Mutating a minibinder against a bacterial tyrosine phosphatase

A phenylalanine, the only one at our site, sat in a loop of the target, the low molecular weight phosphotyrosine protein phosphatase of Mageeibacillus indolicus. The site also offered two tyrosines, several aliphatic side chains and a few charges.

Here is the target: MKIIFVCTGNTCRSPMATALFRQAVNEAGRTDIEVSGAGLAAFEGQAAADAAIRIMREDYGLDLTDHRAKNLTVDMCSEADYIFTMTESQADALRRYLPIKVKAEITSLGKFCQGKDCDIADPYGGDDKVYRAVAGELKQLVTVALTKI

And here is the starting minibinder, 92 residues long: GDDDDDEEDEEALKELLWLILVAVVQAEQIKELKDNPKKGDEYREFMKRLKKQYLKMKDLLDELVDDDDDEDEVDEIKEKIEKVGKFLKDIQ

Co-folded model of the target and the binder:
Amino acid sequence: MKIIFVCTGNTCRSPMATALFRQAVNEAGRTDIEVSGAGLAAFEGQAAADAAIRIMREDYGLDLTDHRAKNLTVDMCSEADYIFTMTESQADALRRYLPIKVKAEITSLGKFCQGKDCDIADPYGGDDKVYRAVAGELKQLVTVALTKI
Amino acid sequence: GDDDDDEEDEEALKELLWLILVAVVQAEQIKELKDNPKKGDEYREFMKRLKKQYLKMKDLLDELVDDDDDEDEVDEIKEKIEKVGKFLKDIQ
């Protein structure tokens, strides 16, 4: 089973979601789940945001220093079983403009977990409090997502 | 239409659809960056990228569109490209 977390730049929300979900998958003993992240408009090779690296290390013991941003590709979408975006607008764009049919369920993470629009705010440019709040929200949502897949 | 080379037209259509996806996402990012004075360099870079992609979308559309083109997919694509152009005009 292949899961992809998608945000715009792949430097903040999706790297944090990917790491938190992979931690939950490992803690649940699931060996059947592959987790990755991508951006819809990433600068390829860009590191995760400094605050994301700091908060993930301090609060969760997770190391993002090796993360390098990459763009979502059509091939990644074709292989995925779930594509979780950070906003419903991103999910709508993928559903409408993917040039191929895919097996993946494409949805925002918030909608998948809570059944209503619950977009995950972009913490970029914010302080550590903003990143910590977003990381905590992502932790809760990916934990719920794991129980539903 | 001019679909004598279906493989070439199909690849151009796939590229165009993907570029529209990227452009929609970039437009959303530009809206968020416009109101943040700490992100002026990123705003300018995303604007540059969106303008470049808009021109590429127009060029690909011109390659796909012939005099007699009434395919529903191409009409939707024209609308989306026009919306990106309108966004670029309005945000300046």
């Amino acid at each position: 089973m292949k899961i992809i977390f998608v945000c715009t730049g792949n430097t903040c929300r999706s790297p944090m979601a990917t790491a938190l979900f992979r931690q939950a998958v490992n803690e649940a003993g699931r060996t059947d789940i592959e987790v990755s992240g991508a951006g819809l408009a990433a600068f390829e090779g860009q590191a995760a945001a400094d605050a994301a690296i700091r908060i993930m290390r301090e609060d969760y013991g997770l190391d993002l220093t090796d993360h390098r941003a990459k763009n979502l590709t059509v091939d990644m979408c074709s292989e995925a079983d779930y594509i979780f975006t950070m906003t419903e607008s991103q999910a709508d764009a993928l559903r409408r403009y993917l040039p191929i049919k895919v097996k993946a369920e494409i949805t925002s993470l918030g909608k998948f977990c809570q059944g209503k629009d619950c977009d995950i705010a972009d913490p970029y440019g914010g302080d550590d409090k903003v990143y910590r709040a977003v990381a905590g929200e992502l932790k809760q949502l990916v934990t719920v997502a794991l129980t539903k897949i | 239409g001019d679909d004598d080379d279906d493989e070439e037209d199909e690849e151009a259509l796939k590229e165009l659809l993907w570029l529209i996806l990227v452009a929609v996402v970039q437009a959303e990012q530009i809206k968020e960056l416009k109101d943040n004075p700490k992100k002026g360099d990123e705003y300018r870079e995303f604007m540059k990228r969106l303008k470049k992609q808009y021109l590429k979308m127009k060029d690909l559309l011109d390659e796909l569109v012939d005099d007699d083109d009434d395919e529903d997919e191409v009409d939707e694509i024209k609308e989306k490209i026009e919306k990106v152009g309108k966004f670029l005009k309005d945000i300046q």

All the structures and binding outcomes came from computation, and none was measured. Each trial mutated the binder and compared the result with the best design so far, which we will call the baseline.

Trial 1. We begin in binder helix 3, with Lys80 to Asp. The lysine had no contacts to describe, since the starting design could not be placed reliably on the target. In the model, the change seemed to help greatly. Asp80 formed a salt bridge with target Arg96, and both hydrogen-bonded to and rested against target Tyr97. Removing a positive charge near that arginine plausibly relieved a repulsion. This became the baseline.

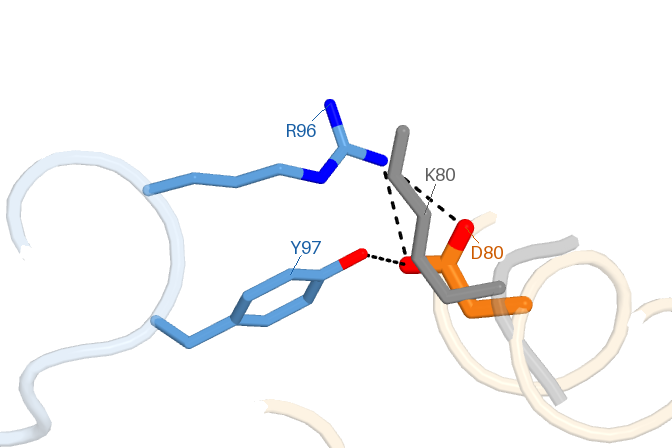
Lys80 to Asp, with the old side chain in gray, the new one in orange, and target Arg96 and Tyr97 in blue. These views use one predicted model apiece and draw its polar contacts as dashes; the text follows the consensus of the predictions, so the two can differ.

Trial 2. Phe46 to Tyr altered a helix 2 ring that lay against target Phe43. Compared with the baseline, it was predicted to enhance affinity, and it was kept. The ring still met Phe43, but now also touched target Ala41 and hydrogen-bonded to its backbone. The hydroxyl probably added a polar contact without sacrificing packing. Elsewhere, binder Gln26 reached Ala41, and binder Lys39 hydrogen-bonded to target Tyr124.

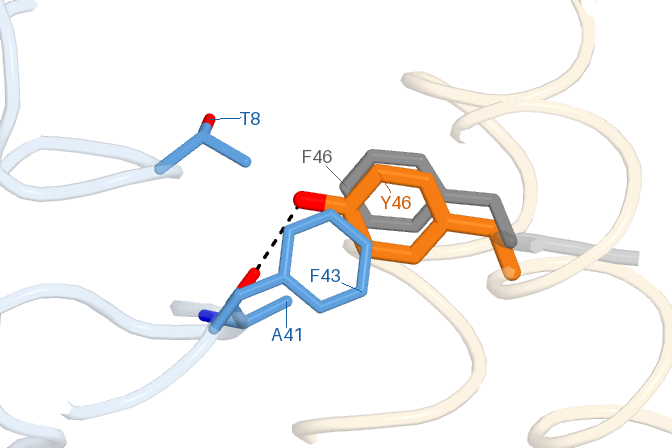
Phe46 to Tyr, beside target Thr8, Ala41 and Phe43.

Trial 3. Leu21 to Gln and Val25 to Leu came together in helix 1. Leu21 had nestled against target Ala93, Leu94 and Tyr97, and Val25 against target Thr8 and Leu40. In silico, the pair was expected to lower affinity sharply, and the baseline stood. No dependable binding arrangement remained. A polar amide on a greasy patch could have been responsible, as could extra bulk at position 25.

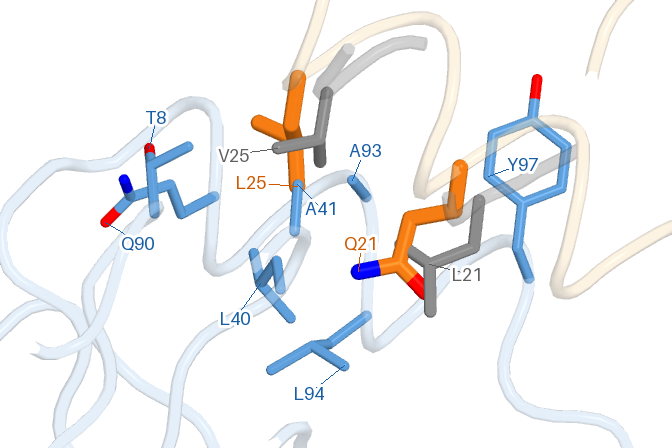
Leu21 to Gln and Val25 to Leu, with target residues including Thr8, Leu40, Ala93, Leu94 and Tyr97.

Trial 4. Next came Ile20 to Val with Arg49 to Leu. Ile20 had touched target Tyr97, while Arg49 lay on target Phe43 and hydrogen-bonded to the backbone of target Ala42. After these mutations, the modelled binder likely bound more loosely, so neither was kept. Both positions retained their aromatic partners, but leucine could not supply the hydrogen bond. That loss may have mattered, although binder Gln26 and Glu42 also lost packing.

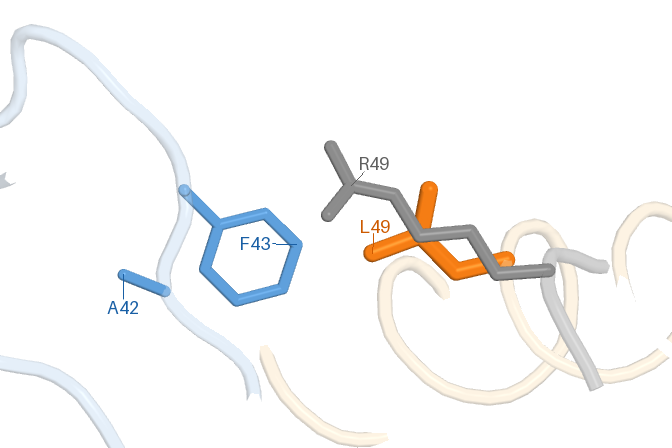
Arg49 to Leu, near target Ala42 and Phe43.

Trial 5. Arg49 to Ile was paired with Asp80 to Glu. The arginine had engaged target Ala42 and Phe43, the aspartate target Arg96 and Tyr97. With both mutations present, predicted binding appeared greatly diminished, and they were dropped. Ile49 touched Phe43 without bonding to Ala42. Glu80 preserved the salt bridge and hydrogen bond but no longer rested on Tyr97. Either change, or both, could have done the damage.

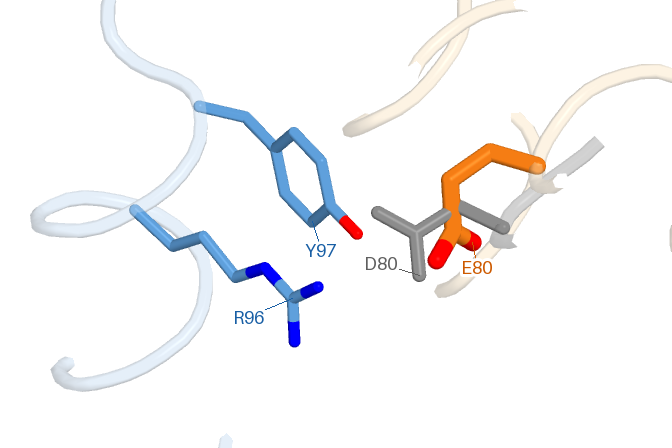
Asp80 to Glu, facing target Arg96 and Tyr97.

Trial 6. Leu21 to Trp, on its own, replaced the leucine seated against target Ala93, Leu94 and Tyr97. Against the target, this variant performed far worse than the baseline in the predictions and was discarded. The binder could no longer be positioned with confidence. Tryptophan is hydrophobic too, so the likely problem was fitting its large ring into the space.

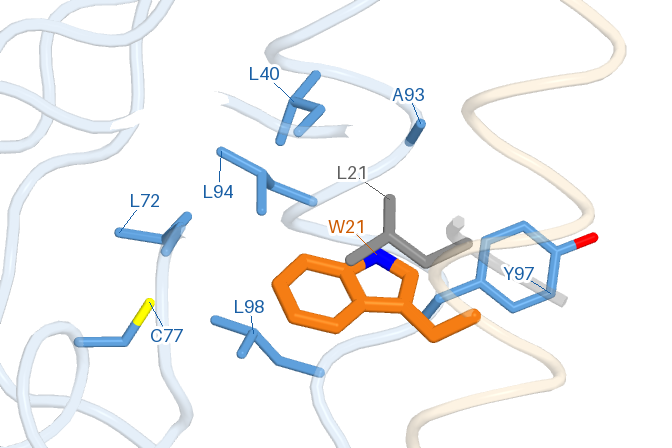
Leu21 to Trp, among target residues including Leu40, Ala93, Leu94 and Tyr97.

Trial 7. Lys14 to Arg and Arg49 to Lys each conserved a positive charge. Lys14 had touched target Pro99, and Arg49 target Ala42 and Phe43. The double change seemed to hurt computed binding and was not retained. Both new residues kept those contacts, so their immediate partners did not explain the result. Farther off, binder Gln26 lost target Ala41 and binder Glu42 lost Phe43, perhaps reflecting a small shift in seating.

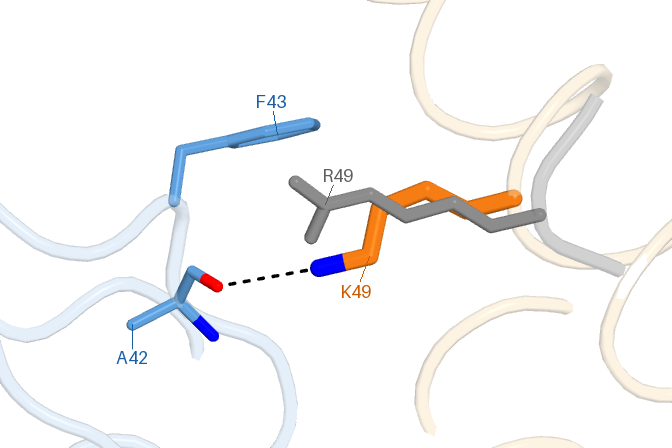
Arg49 to Lys, alongside target Ala42 and Phe43.

Trial 8. Val22 to Ile enlarged a helix 1 residue that only grazed target Leu40. Relative to the baseline, it was predicted to preserve affinity, and valine stayed. Isoleucine made the same faint contact, while binder Gln26 slipped off target Ala41. The added carbon apparently found little to grip.

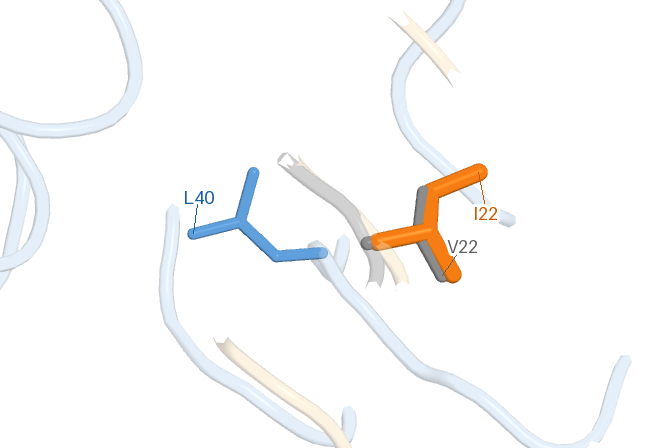
Val22 to Ile, next to target Leu40.

Trial 9. Leu33 to Arg came with Glu42 to Asp. Leu33 had brushed target Tyr124, while Glu42 hydrogen-bonded to that tyrosine and touched target Phe43. In silico, the pair was not expected to alter affinity, and the baseline held. Arg33 gained a salt bridge to target Asp122, and both new residues leaned on Tyr124. However, binder Lys39 and Tyr46 lost their hydrogen bonds to the target, so gains and losses may have cancelled.

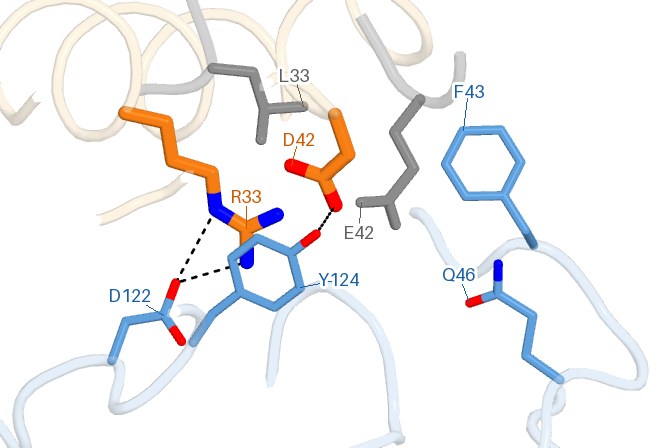
Leu33 to Arg and Glu42 to Asp, with target Phe43, Gln46, Asp122 and Tyr124.

Trial 10. Asp80 to Leu put a hydrocarbon in place of the acid that met target Arg96 and Tyr97. After this mutation, the binder likely bound more loosely, by the model's estimate, and aspartate remained. Leu80 lay against Tyr97 without either polar interaction, and binder Trp18 parted from target Pro99. The cost may have reflected accommodating leucine as much as losing the charge.

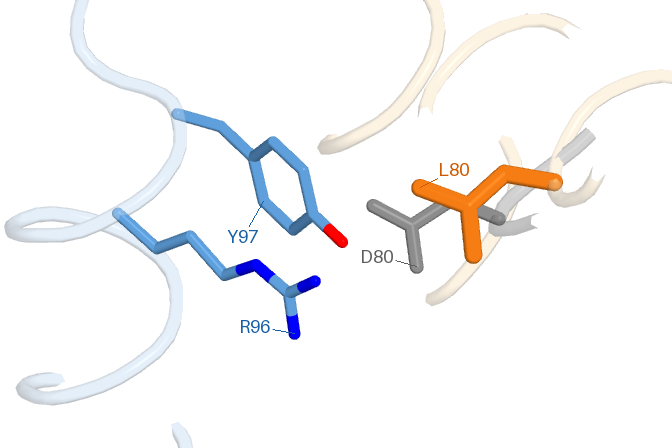
Asp80 to Leu, beside target Arg96 and Tyr97.

Trial 11. Leu21 to Phe and Asp80 to Met changed two partners of target Tyr97. The leucine had also touched target Ala93 and Leu94, and the aspartate target Arg96. In their presence, computed binding appeared severely diminished, and neither mutation went forward. Phe21 missed Leu94, while Met80 merely skimmed Tyr97 and made no salt bridge. A poorly fitting ring was a plausible cause, but its share could not be isolated.

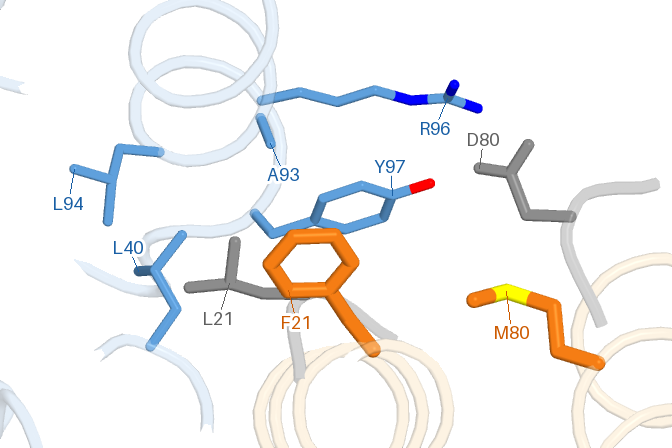
Leu21 to Phe and Asp80 to Met, with target Leu40, Ala93, Leu94, Arg96 and Tyr97.

Trial 12. Now consider Gln29 to Lys with Glu42 to Arg. Gln29 had rested on target Thr8, and Glu42 had contacted target Phe43 and Tyr124. In the predictions, this variant performed better against the target than the baseline, and replaced it. Lys29 kept Thr8 and formed a salt bridge with target Asp122, despite the like charge of target Arg13 nearby. Arg42 lay against both aromatic rings and hydrogen-bonded to target Gln46. Either mutation could have supplied the gain, which came even though binder Tyr46 lost its bond to target Ala41 and binder Arg49 took one up.

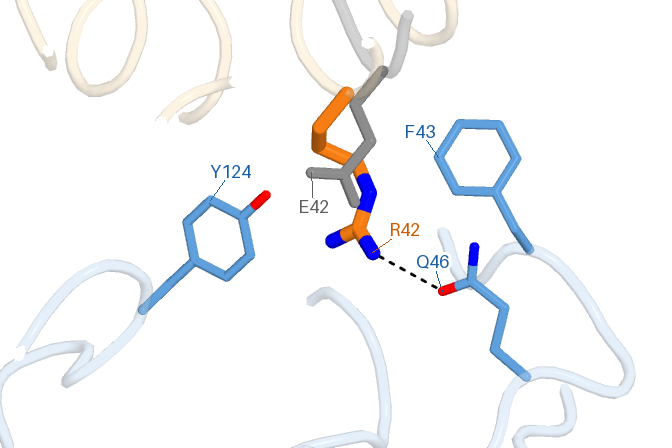
Glu42 to Arg, amid target Phe43, Gln46 and Tyr124.

Trial 13. Asp6 to Leu and Leu17 to Ser both fell in helix 1. Asp6 had no consistent partner, whereas Leu17 touched target Tyr97 and Pro99. The changes seemed to do essentially nothing to predicted binding and were left behind. Leu6 also found no lasting contact. Ser17 traded packing for a hydrogen bond to the Tyr97 backbone, which may have compensated.

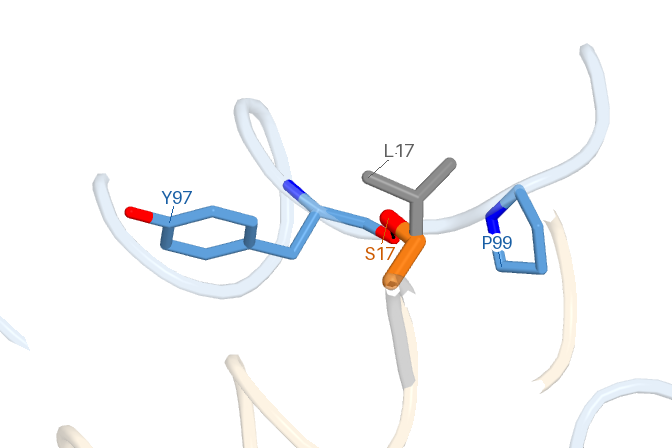
Leu17 to Ser, near target Tyr97 and Pro99.

Trial 14. Asp80 to Val removed the carboxylate that engaged target Arg96 and Tyr97. Compared with the baseline, it was predicted to preserve affinity, and it was not adopted. Valine scarcely reached Tyr97, and binder Leu21 exchanged that tyrosine for target Leu40. The salt bridge thus looked dispensable here. Valine's smaller size or the newer baseline might explain why it fared differently from leucine.

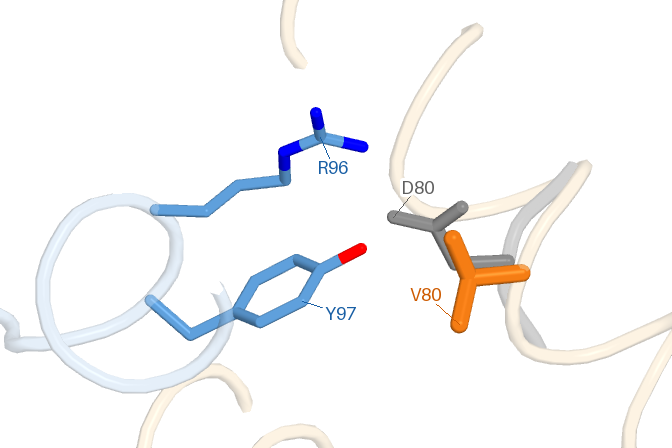
Asp80 to Val, opposite target Arg96 and Tyr97.

Trial 15. Glu45 to Arg reversed the charge of a helix 2 residue lying against target Phe43. In silico, it was expected to leave affinity about the same, and glutamate stayed. Arg45 still touched the ring, although binder Arg42 lost its contacts with Phe43 and target Gln46. Packing at position 45 probably relied on the side chain's carbons more than on its charge.

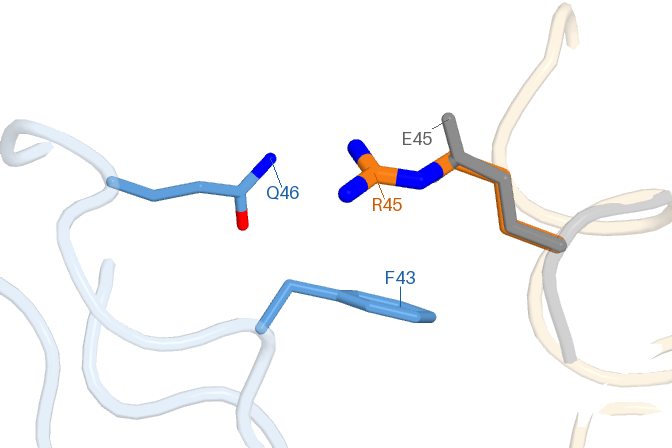
Glu45 to Arg, with target Phe43 and Gln46.

Trial 16. Leu17 to Val and Leu21 to Ile moved two side-chain branches closer to the backbone. Leu17 had met target Tyr97 and Pro99, and Leu21 target Ala93, Leu94 and Tyr97. Afterward, the modelled binder likely bound less tightly, so both leucines stayed. Ile21 kept its partners, but Val17 and binder Trp18 both lost Pro99. Such branching suits helices less well and may have disturbed the packing, though neither mutation was tested alone.

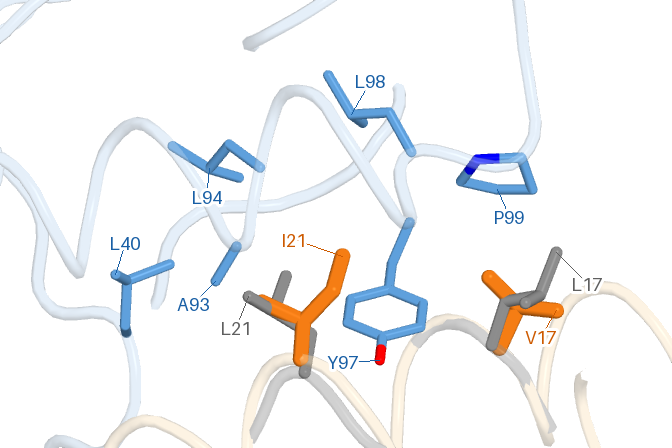
Leu17 to Val and Leu21 to Ile, with target residues including Ala93, Leu94, Tyr97 and Pro99.

Trial 17. Glu28 to Arg accompanied Arg42 to Lys. Glu28 had hydrogen-bonded to target Ser89, and Arg42 had contacted target Phe43, Gln46 and Tyr124. In the presence of both mutations, predicted binding appeared unaffected, and the baseline remained. Arg28 bonded to the Ser89 backbone, and Lys42 kept Gln46 and Tyr124 while losing Phe43. The replacements presumably did much the same jobs.

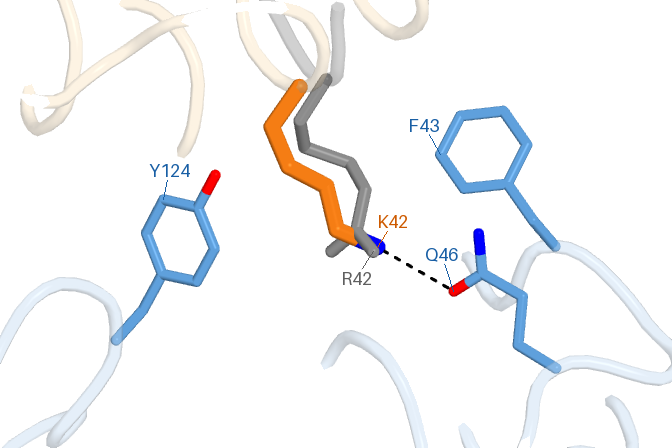
Arg42 to Lys, beside target Phe43, Gln46 and Tyr124.

The best design overall was therefore the one from trial 12, carrying Gln29 to Lys, Glu42 to Arg, Phe46 to Tyr and Lys80 to Asp. It was predicted to bind far better than the start, with a confidently modelled interface.

Here is its sequence: GDDDDDEEDEEALKELLWLILVAVVQAEKIKELKDNPKKGDRYREYMKRLKKQYLKMKDLLDELVDDDDDEDEVDEIKEDIEKVGKFLKDIQ

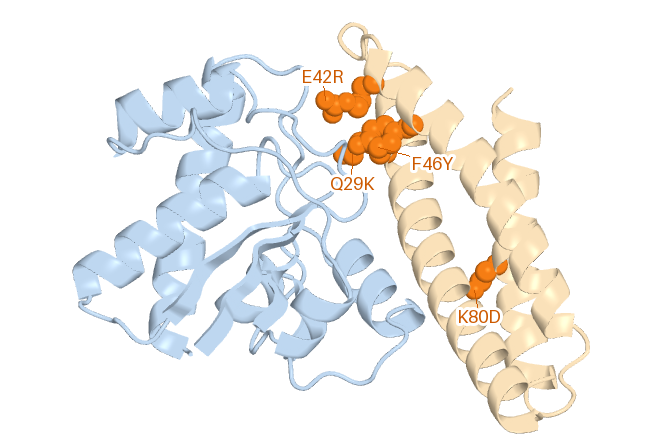
The whole final complex, with the target in pale blue, the binder in pale orange, and side chains that differ from the start as orange spheres.

So what did this target want from a binder? The predictions favored a hydrophobic face on helix 1, with leucine at binder position 21 against target Ala93, Leu94 and Tyr97, supported by binder Trp18, Ile20 and Val25. Around target Phe43, they favored tyrosine at binder position 46 and arginine at 49, which also bonded to the target's loop backbone. Lysine at 29, facing target Asp122, and arginine at 42, touching target Phe43 and Tyr124, were favored as a pair. At binder position 80, near target Arg96, aspartate was strongly preferred to lysine, although valine matched aspartate on the later baseline.

The predictions argued against tryptophan at 21 and against lysine or leucine at 80. Every other replacement of Leu21, and every replacement of Arg49, also lost ground, though always alongside a second mutation. Binder positions 22, 28, 33 and 45 looked more forgiving, so the predictions favored exploring there while leaving Leu21 and Arg49 in place.